Student: What are the two proteins, and how does the starting design sit?

The target is T cell receptor alpha variable 39, from Boreoeutheria: MKKLLAMILWLQLDRLSGELKVEQNPLFLSMQEGKNYTIYCNYSTTSDRLYWYRQDPGKSLESLFVLLSNGAVKQEGRLMASLDTKARLSTLHITAAVHDLSATYFCAVD

The binder is a 114-residue nanobody: QVQLVESGGGLVQAEGSLRLSCLVSGDTSVVLAMGWYRQAPGKQREFVARIMLDGYTKYADSVRGRFTISKDNSKKTLYLQMGSLQPEDTAVYYCRLLGRGVYWGQGTQVTVSS

Backbone model:
Amino acid sequence: MKKLLAMILWLQLDRLSGELKVEQNPLFLSMQEGKNYTIYCNYSTTSDRLYWYRQDPGKSLESLFVLLSNGAVKQEGRLMASLDTKARLSTLHITAAVHDLSATYFCAVD
Amino acid sequence: QVQLVESGGGLVQAEGSLRLSCLVSGDTSVVLAMGWYRQAPGKQREFVARIMLDGYTKYADSVRGRFTISKDNSKKTLYLQMGSLQPEDTAVYYCRLLGRGVYWGQGTQVTVSS
């Protein structure tokens, strides 16, 4: 059974200084090849831009998706992100996991 | 660990200009956003400007059109160009980095005289 890891970093944007608070779940995701998975990003205030980033092992951090409106959905290959601004929630859905999806995924809001 | 050091503050006349710098050192393998915040005496620290990894910028309404945030990745430096300064802009200005955690500099004083 092939283990695929997605590292989720809890990103805290402190509202004391006008920043937003973001929480990703799960923090670690052990994936089985061929299975579907979902990573959640909850944030604490209204935002007009939500980012998903990806960093492959040993490589630079890259922007993966930028979601700009309620109900937005974006897809790149096996990765699909959605945004619900009323629930203050974005999801990153992984369809039929493969080893090249093993990376660190970060969520941030503006 | 990440360390942020601000510089470029000082005393300036109203309607004058300053450029603040923030030098970043340490582990910069994850930098999602950088920004400037300020704190006037007796007030809460407030957002001034932010630049995201993709270059998107956001400004507080009170500084929009007068301040410009930018970065130079080769010099690991964040800038804030402040124009048309008013006494109300007097504050300690802080650099902030969102990476694997949240990091703050120690601040640089900006004083705007009439």

Tutor: Every structure and outcome here is a computed prediction, not a laboratory measurement. Numbering runs sequentially along each chain, without an antibody scheme, and substitutions are always in the binder.

In the binder's CDR1, Val30 and Leu32 meet target Phe106, with Leu32 also reaching target Leu11, Tyr53 and Leu61. In CDR2, Leu53 shares that hydrophobic patch, while Arg50 and Asp54 form salt bridges with target Asp110 and Arg49, respectively. CDR3 rests Leu98 on target Leu13. This design is our initial incumbent, the best so far.

Student: The first round is Arg50Ile/Gly99Arg. Binder Arg50 pairs with target Asp110, and Gly99 grazes target Leu9 and Leu11. Would this likely compromise the hold?

Tutor: Yes, the predicted hold weakens, so the incumbent stays. No reliable pose emerges. Losing the salt bridge may matter, but so may replacing a flexible glycine with a large, charged residue.

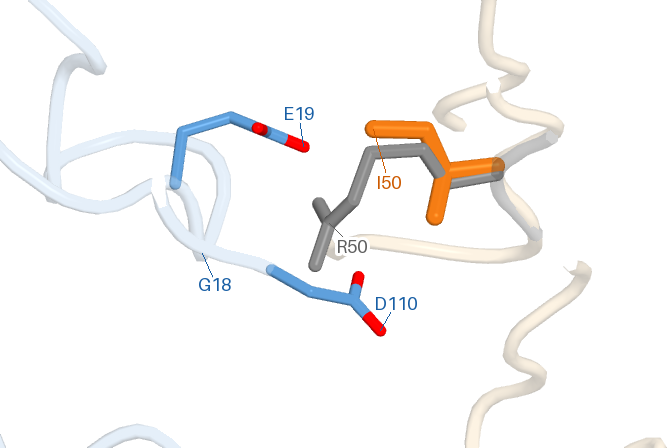
Arg50Ile is overlaid on the earlier pose near target Gly18, Glu19 and Asp110, with the old side chain gray, the new one orange and the target's residues blue. These views use one predicted model apiece and draw its polar contacts as dashes; some don't hold up in repeat predictions, and the text doesn't count them.

Student: Binder Leu53 lies against target Tyr53 and Leu61, and Arg96 brushes target Leu13 and Asp14. With Leu53Ile/Arg96His, would binding get stronger?

Tutor: No, it is predicted to weaken, and both substitutions are dropped. The pose is uncertain. Isoleucine branches closer to the backbone and might fit the patch poorly, though His96 could contribute.

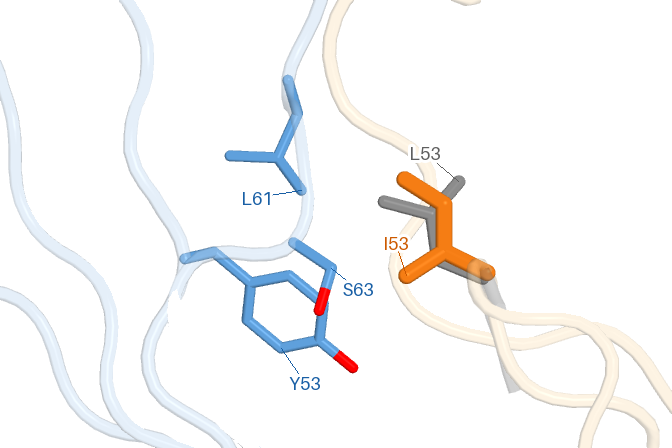
Leu53Ile is shown beside target Tyr53, Leu61 and Ser63.

Student: Leu53Phe alone changes that same contact with target Tyr53 and Leu61. Which binds more tightly, variant or incumbent?

Tutor: The variant, by prediction, so Phe53 is carried forward. It keeps both partners, and binder Leu32 gains target Ala108. The broader aromatic ring probably fills the hydrophobic patch better in this setting.

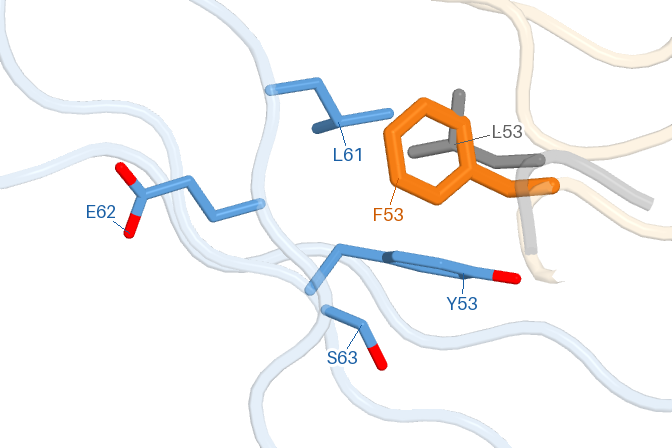
Leu53Phe is shown with target Tyr53, Leu61, Glu62 and Ser63.

Student: Binder Val30 rests on target Phe106, while Lys58 hardly reaches target Asp110. Does Val30Ser/Lys58Ile give better affinity?

Tutor: No, predicted affinity is far poorer, and the incumbent stands. There is no trustworthy pose to inspect. Serine may be too small and polar to cover the aromatic ring, and removing a positive charge near an aspartate could also hurt.

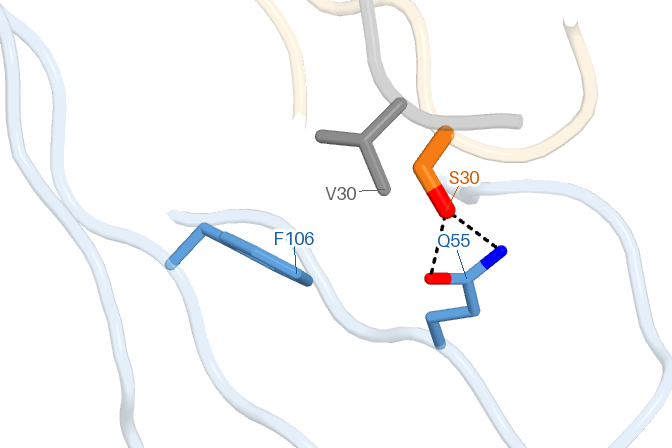
Val30Ser is shown near target Gln55 and Phe106.

Student: Binder Ala33 has no consistent contact with the target. Would Ala33Phe likely loosen the hold?

Tutor: Yes, the modelled hold is much weaker, so alanine stays. The variant cannot be placed with confidence, and contacts offer no explanation. Perhaps a large ring crowds the neighbouring binding loops.

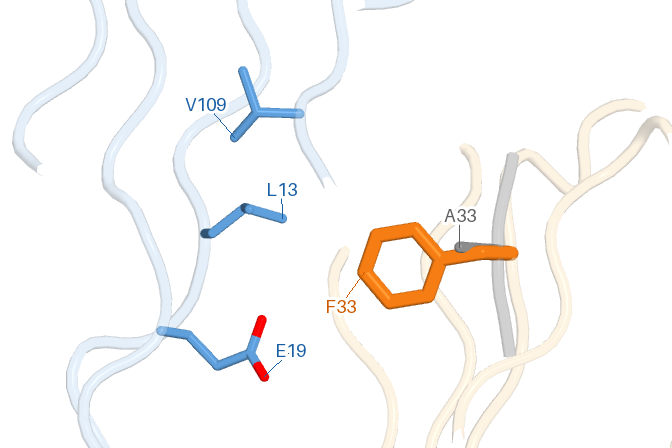
Ala33Phe is shown with target Leu13, Glu19 and Val109.

Student: Binder Val30 touches target Phe106. Binder Asp54 forms a salt bridge with target Arg49, and both leans on and hydrogen-bonds to target Tyr51. Would Val30Thr/Asp54Pro strengthen binding?

Tutor: Yes, predicted binding is far stronger, making this the incumbent. Thr30 keeps target Phe106 and adds a hydrogen bond to target Gln55. Pro54 only skims target Ser63, but the backbone of binder Phe53 now bonds to target Tyr53, and binder Tyr56 gains target Tyr51 and Val66. Binder Leu32 loses target Ala108, and binder Arg100 its bond to target Gln55.

Threonine offers valine's shape with a hydroxyl, while proline may steady CDR2 in a useful conformation. Neither can take sole credit.

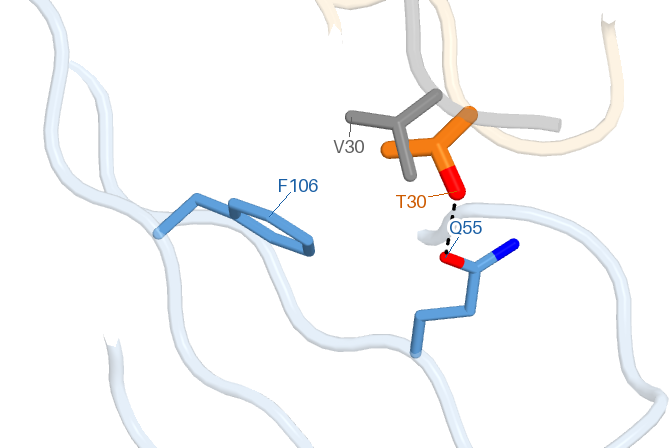
Val30Thr is shown beside target Gln55 and Phe106.

Student: Binder Phe53 now covers target Tyr53, Leu61, Glu62 and Ser63, and Arg96 grazes target Asp14. Which binds more tightly, Phe53Tyr/Arg96Gln or the incumbent?

Tutor: Neither; the predictions look equivalent, and the incumbent stays. The pose shifts, the new tyrosine bonds to the backbone of target Leu61, and Gln96 brushes target Leu13. Binder Arg100 regains target Gln55, while Leu98 loses target Gln12. The added hydrogen bonds may merely repay the cost of displacing water.

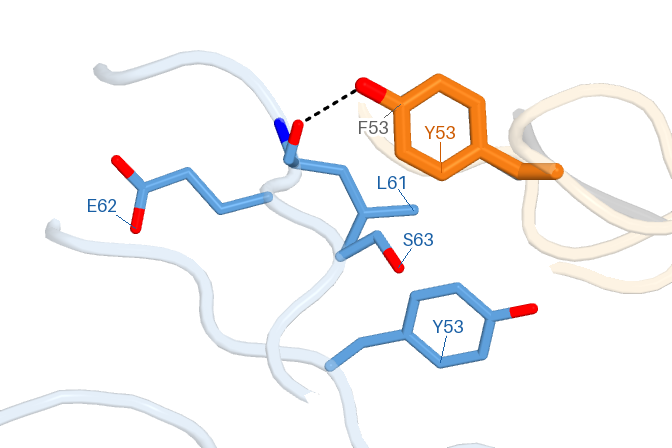
Phe53Tyr is shown among target Tyr53, Leu61, Glu62 and Ser63.

Student: Binder Ser29 hydrogen-bonds through its backbone to target Gln55. Does Ser29Thr improve affinity?

Tutor: No, computed affinity is about equal, so it is not adopted. The bond persists, and binder Tyr37 gains one to target Glu19. A backbone contact probably cares little about such a modest side-chain change.

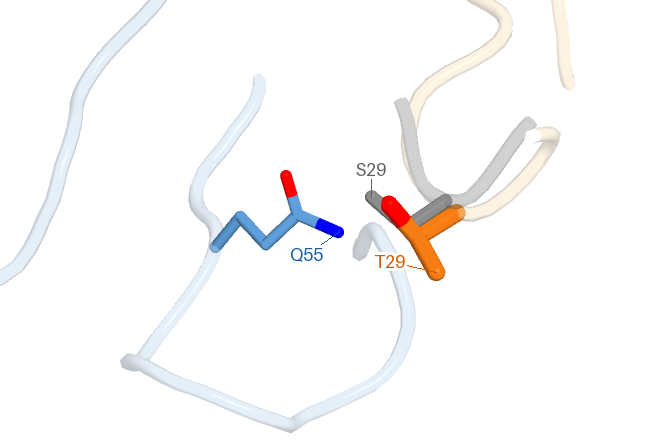
Ser29Thr is shown next to target Gln55.

Student: Binder Phe53 spans target Tyr53 and Leu61 through Ser63, and Leu98 sits on target Gln12. Would Phe53Ile/Leu98Arg likely compromise the hold?

Tutor: Yes, a weaker hold is predicted, and the pair is set aside. Ile53 keeps only target Tyr53, and binder Thr30 and Leu32 both leave target Phe106. Arg98 forms a salt bridge with target Glu19, but that and other new contacts apparently cannot replace the lost packing.

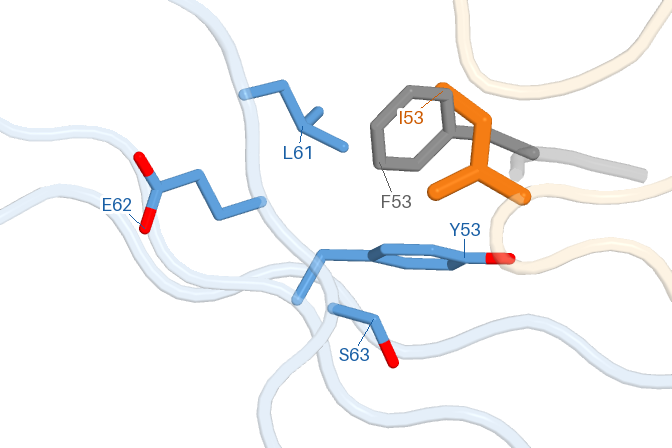
Phe53Ile is shown with target Tyr53, Leu61, Glu62 and Ser63.

Student: Phe53Leu/Arg96Ser replaces that same ring, along with the arginine that skims target Asp14. Would binding get stronger?

Tutor: No, it is expected to stay about the same, so the incumbent remains. Leu53 keeps target Tyr53, Leu61 and Glu62, while Ser96 has no lasting contact. Leucine seems to cover this patch better than isoleucine. Phenylalanine's earlier advantage does not show here, perhaps because of Ser96 or the altered loop.

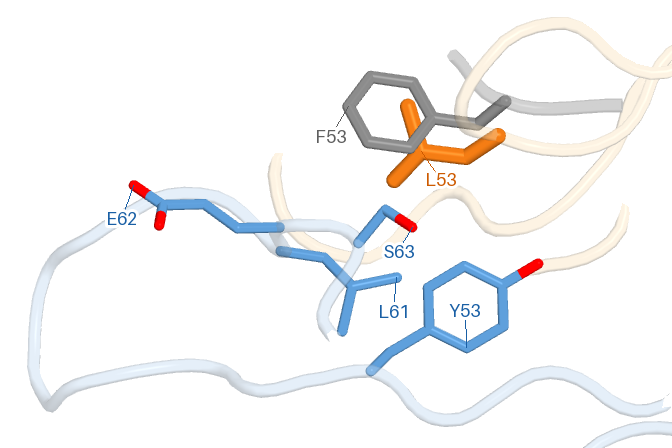
Phe53Leu is shown against target Tyr53, Leu61, Glu62 and Ser63.

Student: Binder Tyr56 lies on target Arg49, Tyr51 and Val66, and Leu98 on target Gln12. Between Tyr56Leu/Leu98Glu and the incumbent, which binds more tightly?

Tutor: The incumbent, by a wide predicted margin. Leu56 loses target Val66, Glu98 scarcely meets target Gln12, and binder Lys58 loses a salt bridge with target Asp48. Either the smaller side chain or the new negative charge could be responsible.

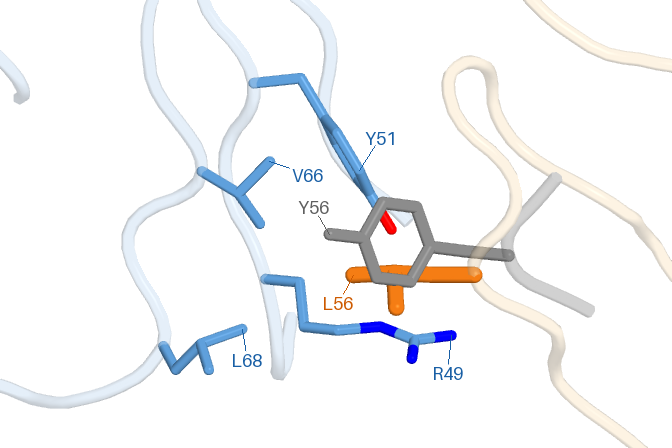
Tyr56Leu is shown with target Arg49, Tyr51, Val66 and Leu68.

Student: Does Tyr56Leu alone, at that site on target Arg49, Tyr51 and Val66, give better affinity than the incumbent has?

Tutor: No, modelled affinity is about equal, and Tyr56 stays. Leucine again keeps target Arg49 and Tyr51, so the ring seems dispensable. This points to Leu98Glu in the previous round, alone or in combination, possibly because a carboxylate is unwelcome near target Glu19.

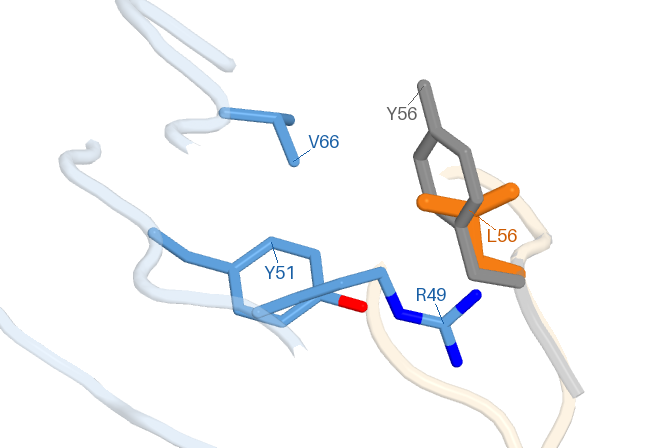
Tyr56Leu is shown beside target Arg49, Tyr51 and Val66.

Student: The backbone of binder Ser29 bonds to target Gln55, and Leu32 nestles against target Tyr53, Leu61 and Phe106. Would Ser29Gln/Leu32Phe likely compromise the hold?

Tutor: Unlikely; the hold is predicted to tighten, and this becomes the incumbent. Phe32 keeps those partners and adds target Leu9 and Leu11. Gln29 bonds to the backbone of target Gly58, and its own backbone pairs with that of target Leu61.

As the pose shifts, binder Pro54 gains target Val66, Thr30 leaves target Phe106, and Leu98 leaves target Gln12. Wider hydrophobic coverage and glutamine's longer reach may both help, but their effects are not separated.

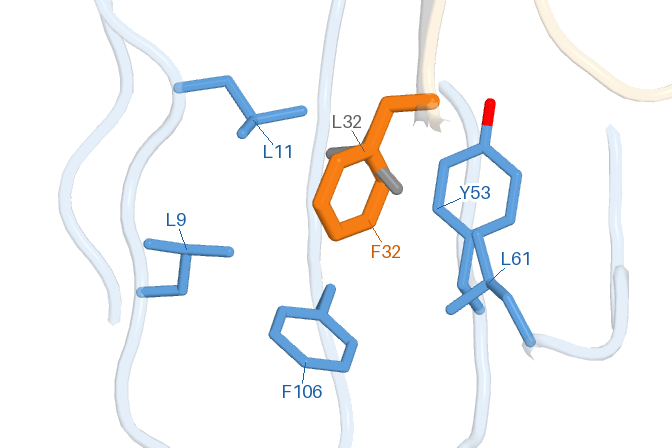
Leu32Phe is shown among target Leu9, Leu11, Tyr53, Leu61 and Phe106.

Student: Binder Thr30 bonds to target Gln55, and Phe32 covers that enlarged patch. If the binder carried Thr30Val/Phe32Leu, would binding strengthen?

Tutor: No, predicted binding weakens, so neither reversion is kept. Val30 returns to target Phe106 without the hydrogen bond, and Leu32 gives up target Leu9 and Leu11. The pose moves and binder Gln29 loses both its bonds, suggesting that they depend on how its neighbours seat the loop.

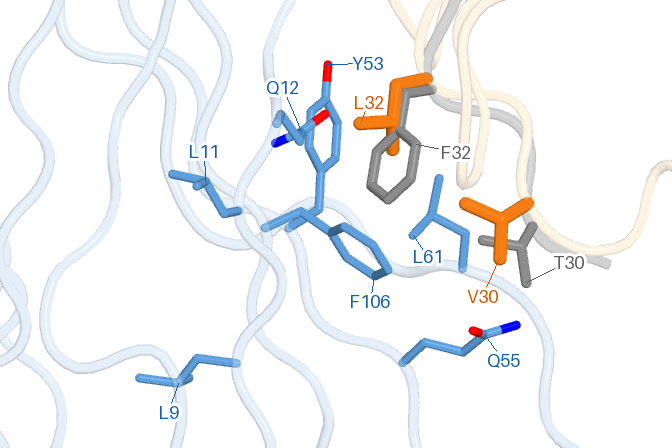
Phe32Leu and Thr30Val are shown with target residues including Leu9, Leu11, Gln55 and Phe106.

Student: Binder Val31 makes only glancing contact with target Leu61. Which holds more tightly, Val31Trp or the incumbent?

Tutor: The incumbent does in the prediction, and it stays. Tryptophan still only grazes target Leu61. Binder Tyr37 and Arg50 gain contacts around target Glu19, but Pro54 loses target Val66. The added bulk may disturb the seating without finding a partner of its own.

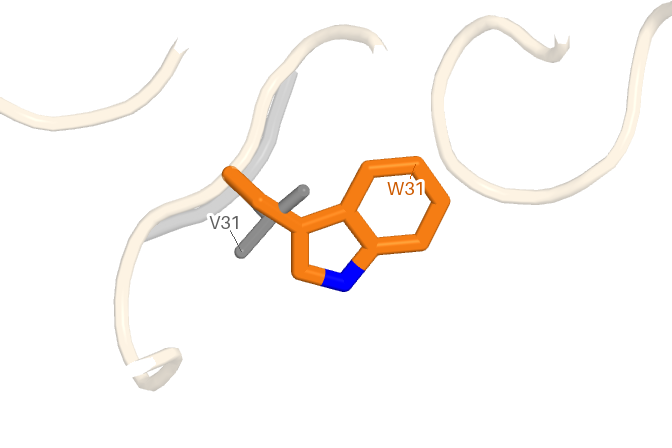
Val31Trp is shown with no target residue near enough to draw.

Student: Binder Arg96 now has a salt bridge with target Glu19, and Leu98 touches target Leu11. Does Arg96Phe/Leu98Phe bring better affinity?

Tutor: No, predicted affinity is about level, leaving the incumbent in place. Binder Phe96 and Val102 meet target Leu20, while Phe98 contacts target Leu11 and Val22. New hydrophobic packing plausibly offsets the lost charge pair.

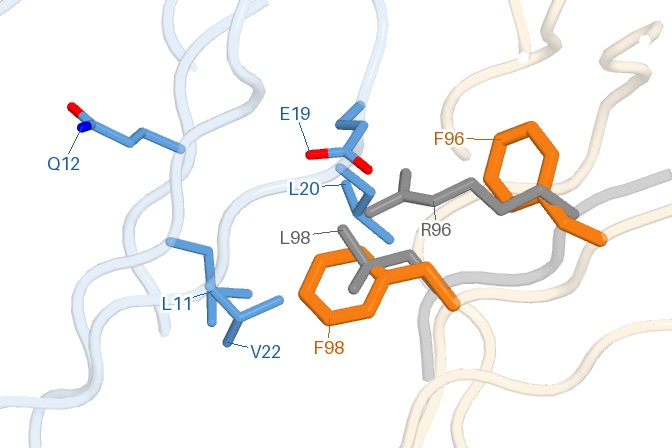
Leu98Phe and Arg96Phe are shown near target Leu11, Gln12, Glu19, Leu20 and Val22.

Student: Binder Gln29 bonds to the backbone at target Gly58 and Leu61, and Met52 lies against target Tyr51 and Asp110. Would Gln29Asp/Met52Tyr likely undermine the hold?

Tutor: Yes, the predicted loss is large, and both are discarded. With no dependable pose, the reasons are guesses. Aspartate cannot donate glutamine's side-chain hydrogen bond, and a rigid tyrosine may not fit where flexible methionine does.

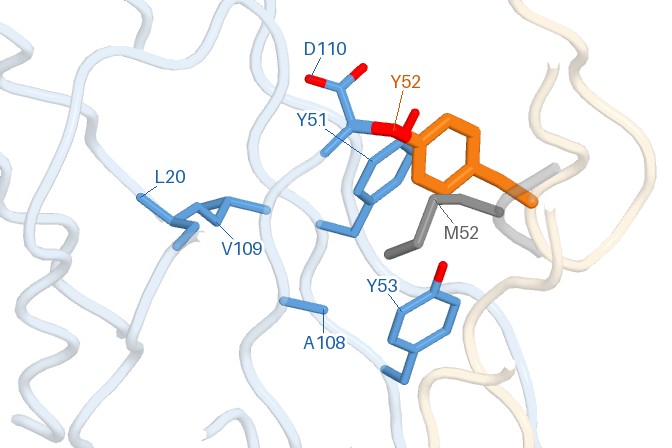
Met52Tyr is shown with target residues including Tyr51, Tyr53 and Asp110.

Student: Binder Leu98 rests on target Leu11. Would Leu98Pro make binding stronger?

Tutor: No, it is expected to weaken, so leucine stays. Pro98 touches target Leu20 instead, and binder Tyr37 picks up target Gly18. Proline may bend CDR3 unfavourably as well as giving up leucine's contact.

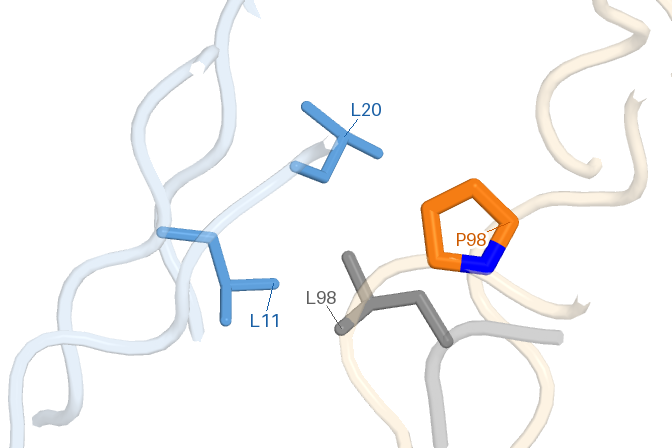
Leu98Pro is shown beside target Leu11 and Leu20.

Student: Which design comes out best overall?

Tutor: The one carrying Ser29Gln/Val30Thr/Leu32Phe/Leu53Phe/Asp54Pro. It is predicted to bind far better than the start, with a confidently modelled interface.

Its sequence is: QVQLVESGGGLVQAEGSLRLSCLVSGDTQTVFAMGWYRQAPGKQREFVARIMFPGYTKYADSVRGRFTISKDNSKKTLYLQMGSLQPEDTAVYYCRLLGRGVYWGQGTQVTVSS

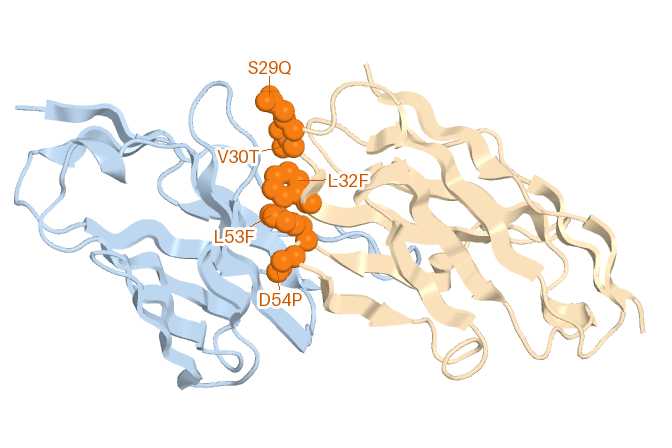
The whole final complex is shown with the target pale blue, the binder pale orange and the side chains that differ from the start as orange spheres.

Student: What does this target want from a binder?

Tutor: The predictions favor hydrophobic coverage of target Tyr53, Leu61 and Phe106, edged with hydrogen bonds. In the binder's CDR1, that means Gln29, Thr30 and Phe32 together: a long donor reaching the target backbone, a small hydroxyl-bearing residue for target Gln55, and a broad ring.

In CDR2, they favor phenylalanine at 53, with tyrosine or leucine tolerated in the pairs tried, followed by Pro54. Tyrosine or leucine at 56 covers target Arg49 and Tyr51. Binder Arg50, Met52 and Lys58 are sensible to keep, although none is varied alone. In CDR3, position 96 looks permissive, while 98 does best with leucine or phenylalanine.

The predictions discourage large aromatics at binder positions 31 and 33, and proline at 98. With less certainty, since these come in pairs, they also discourage a charge at 98, isoleucine at 53, serine at 30, aspartate at 29 and tyrosine at 52.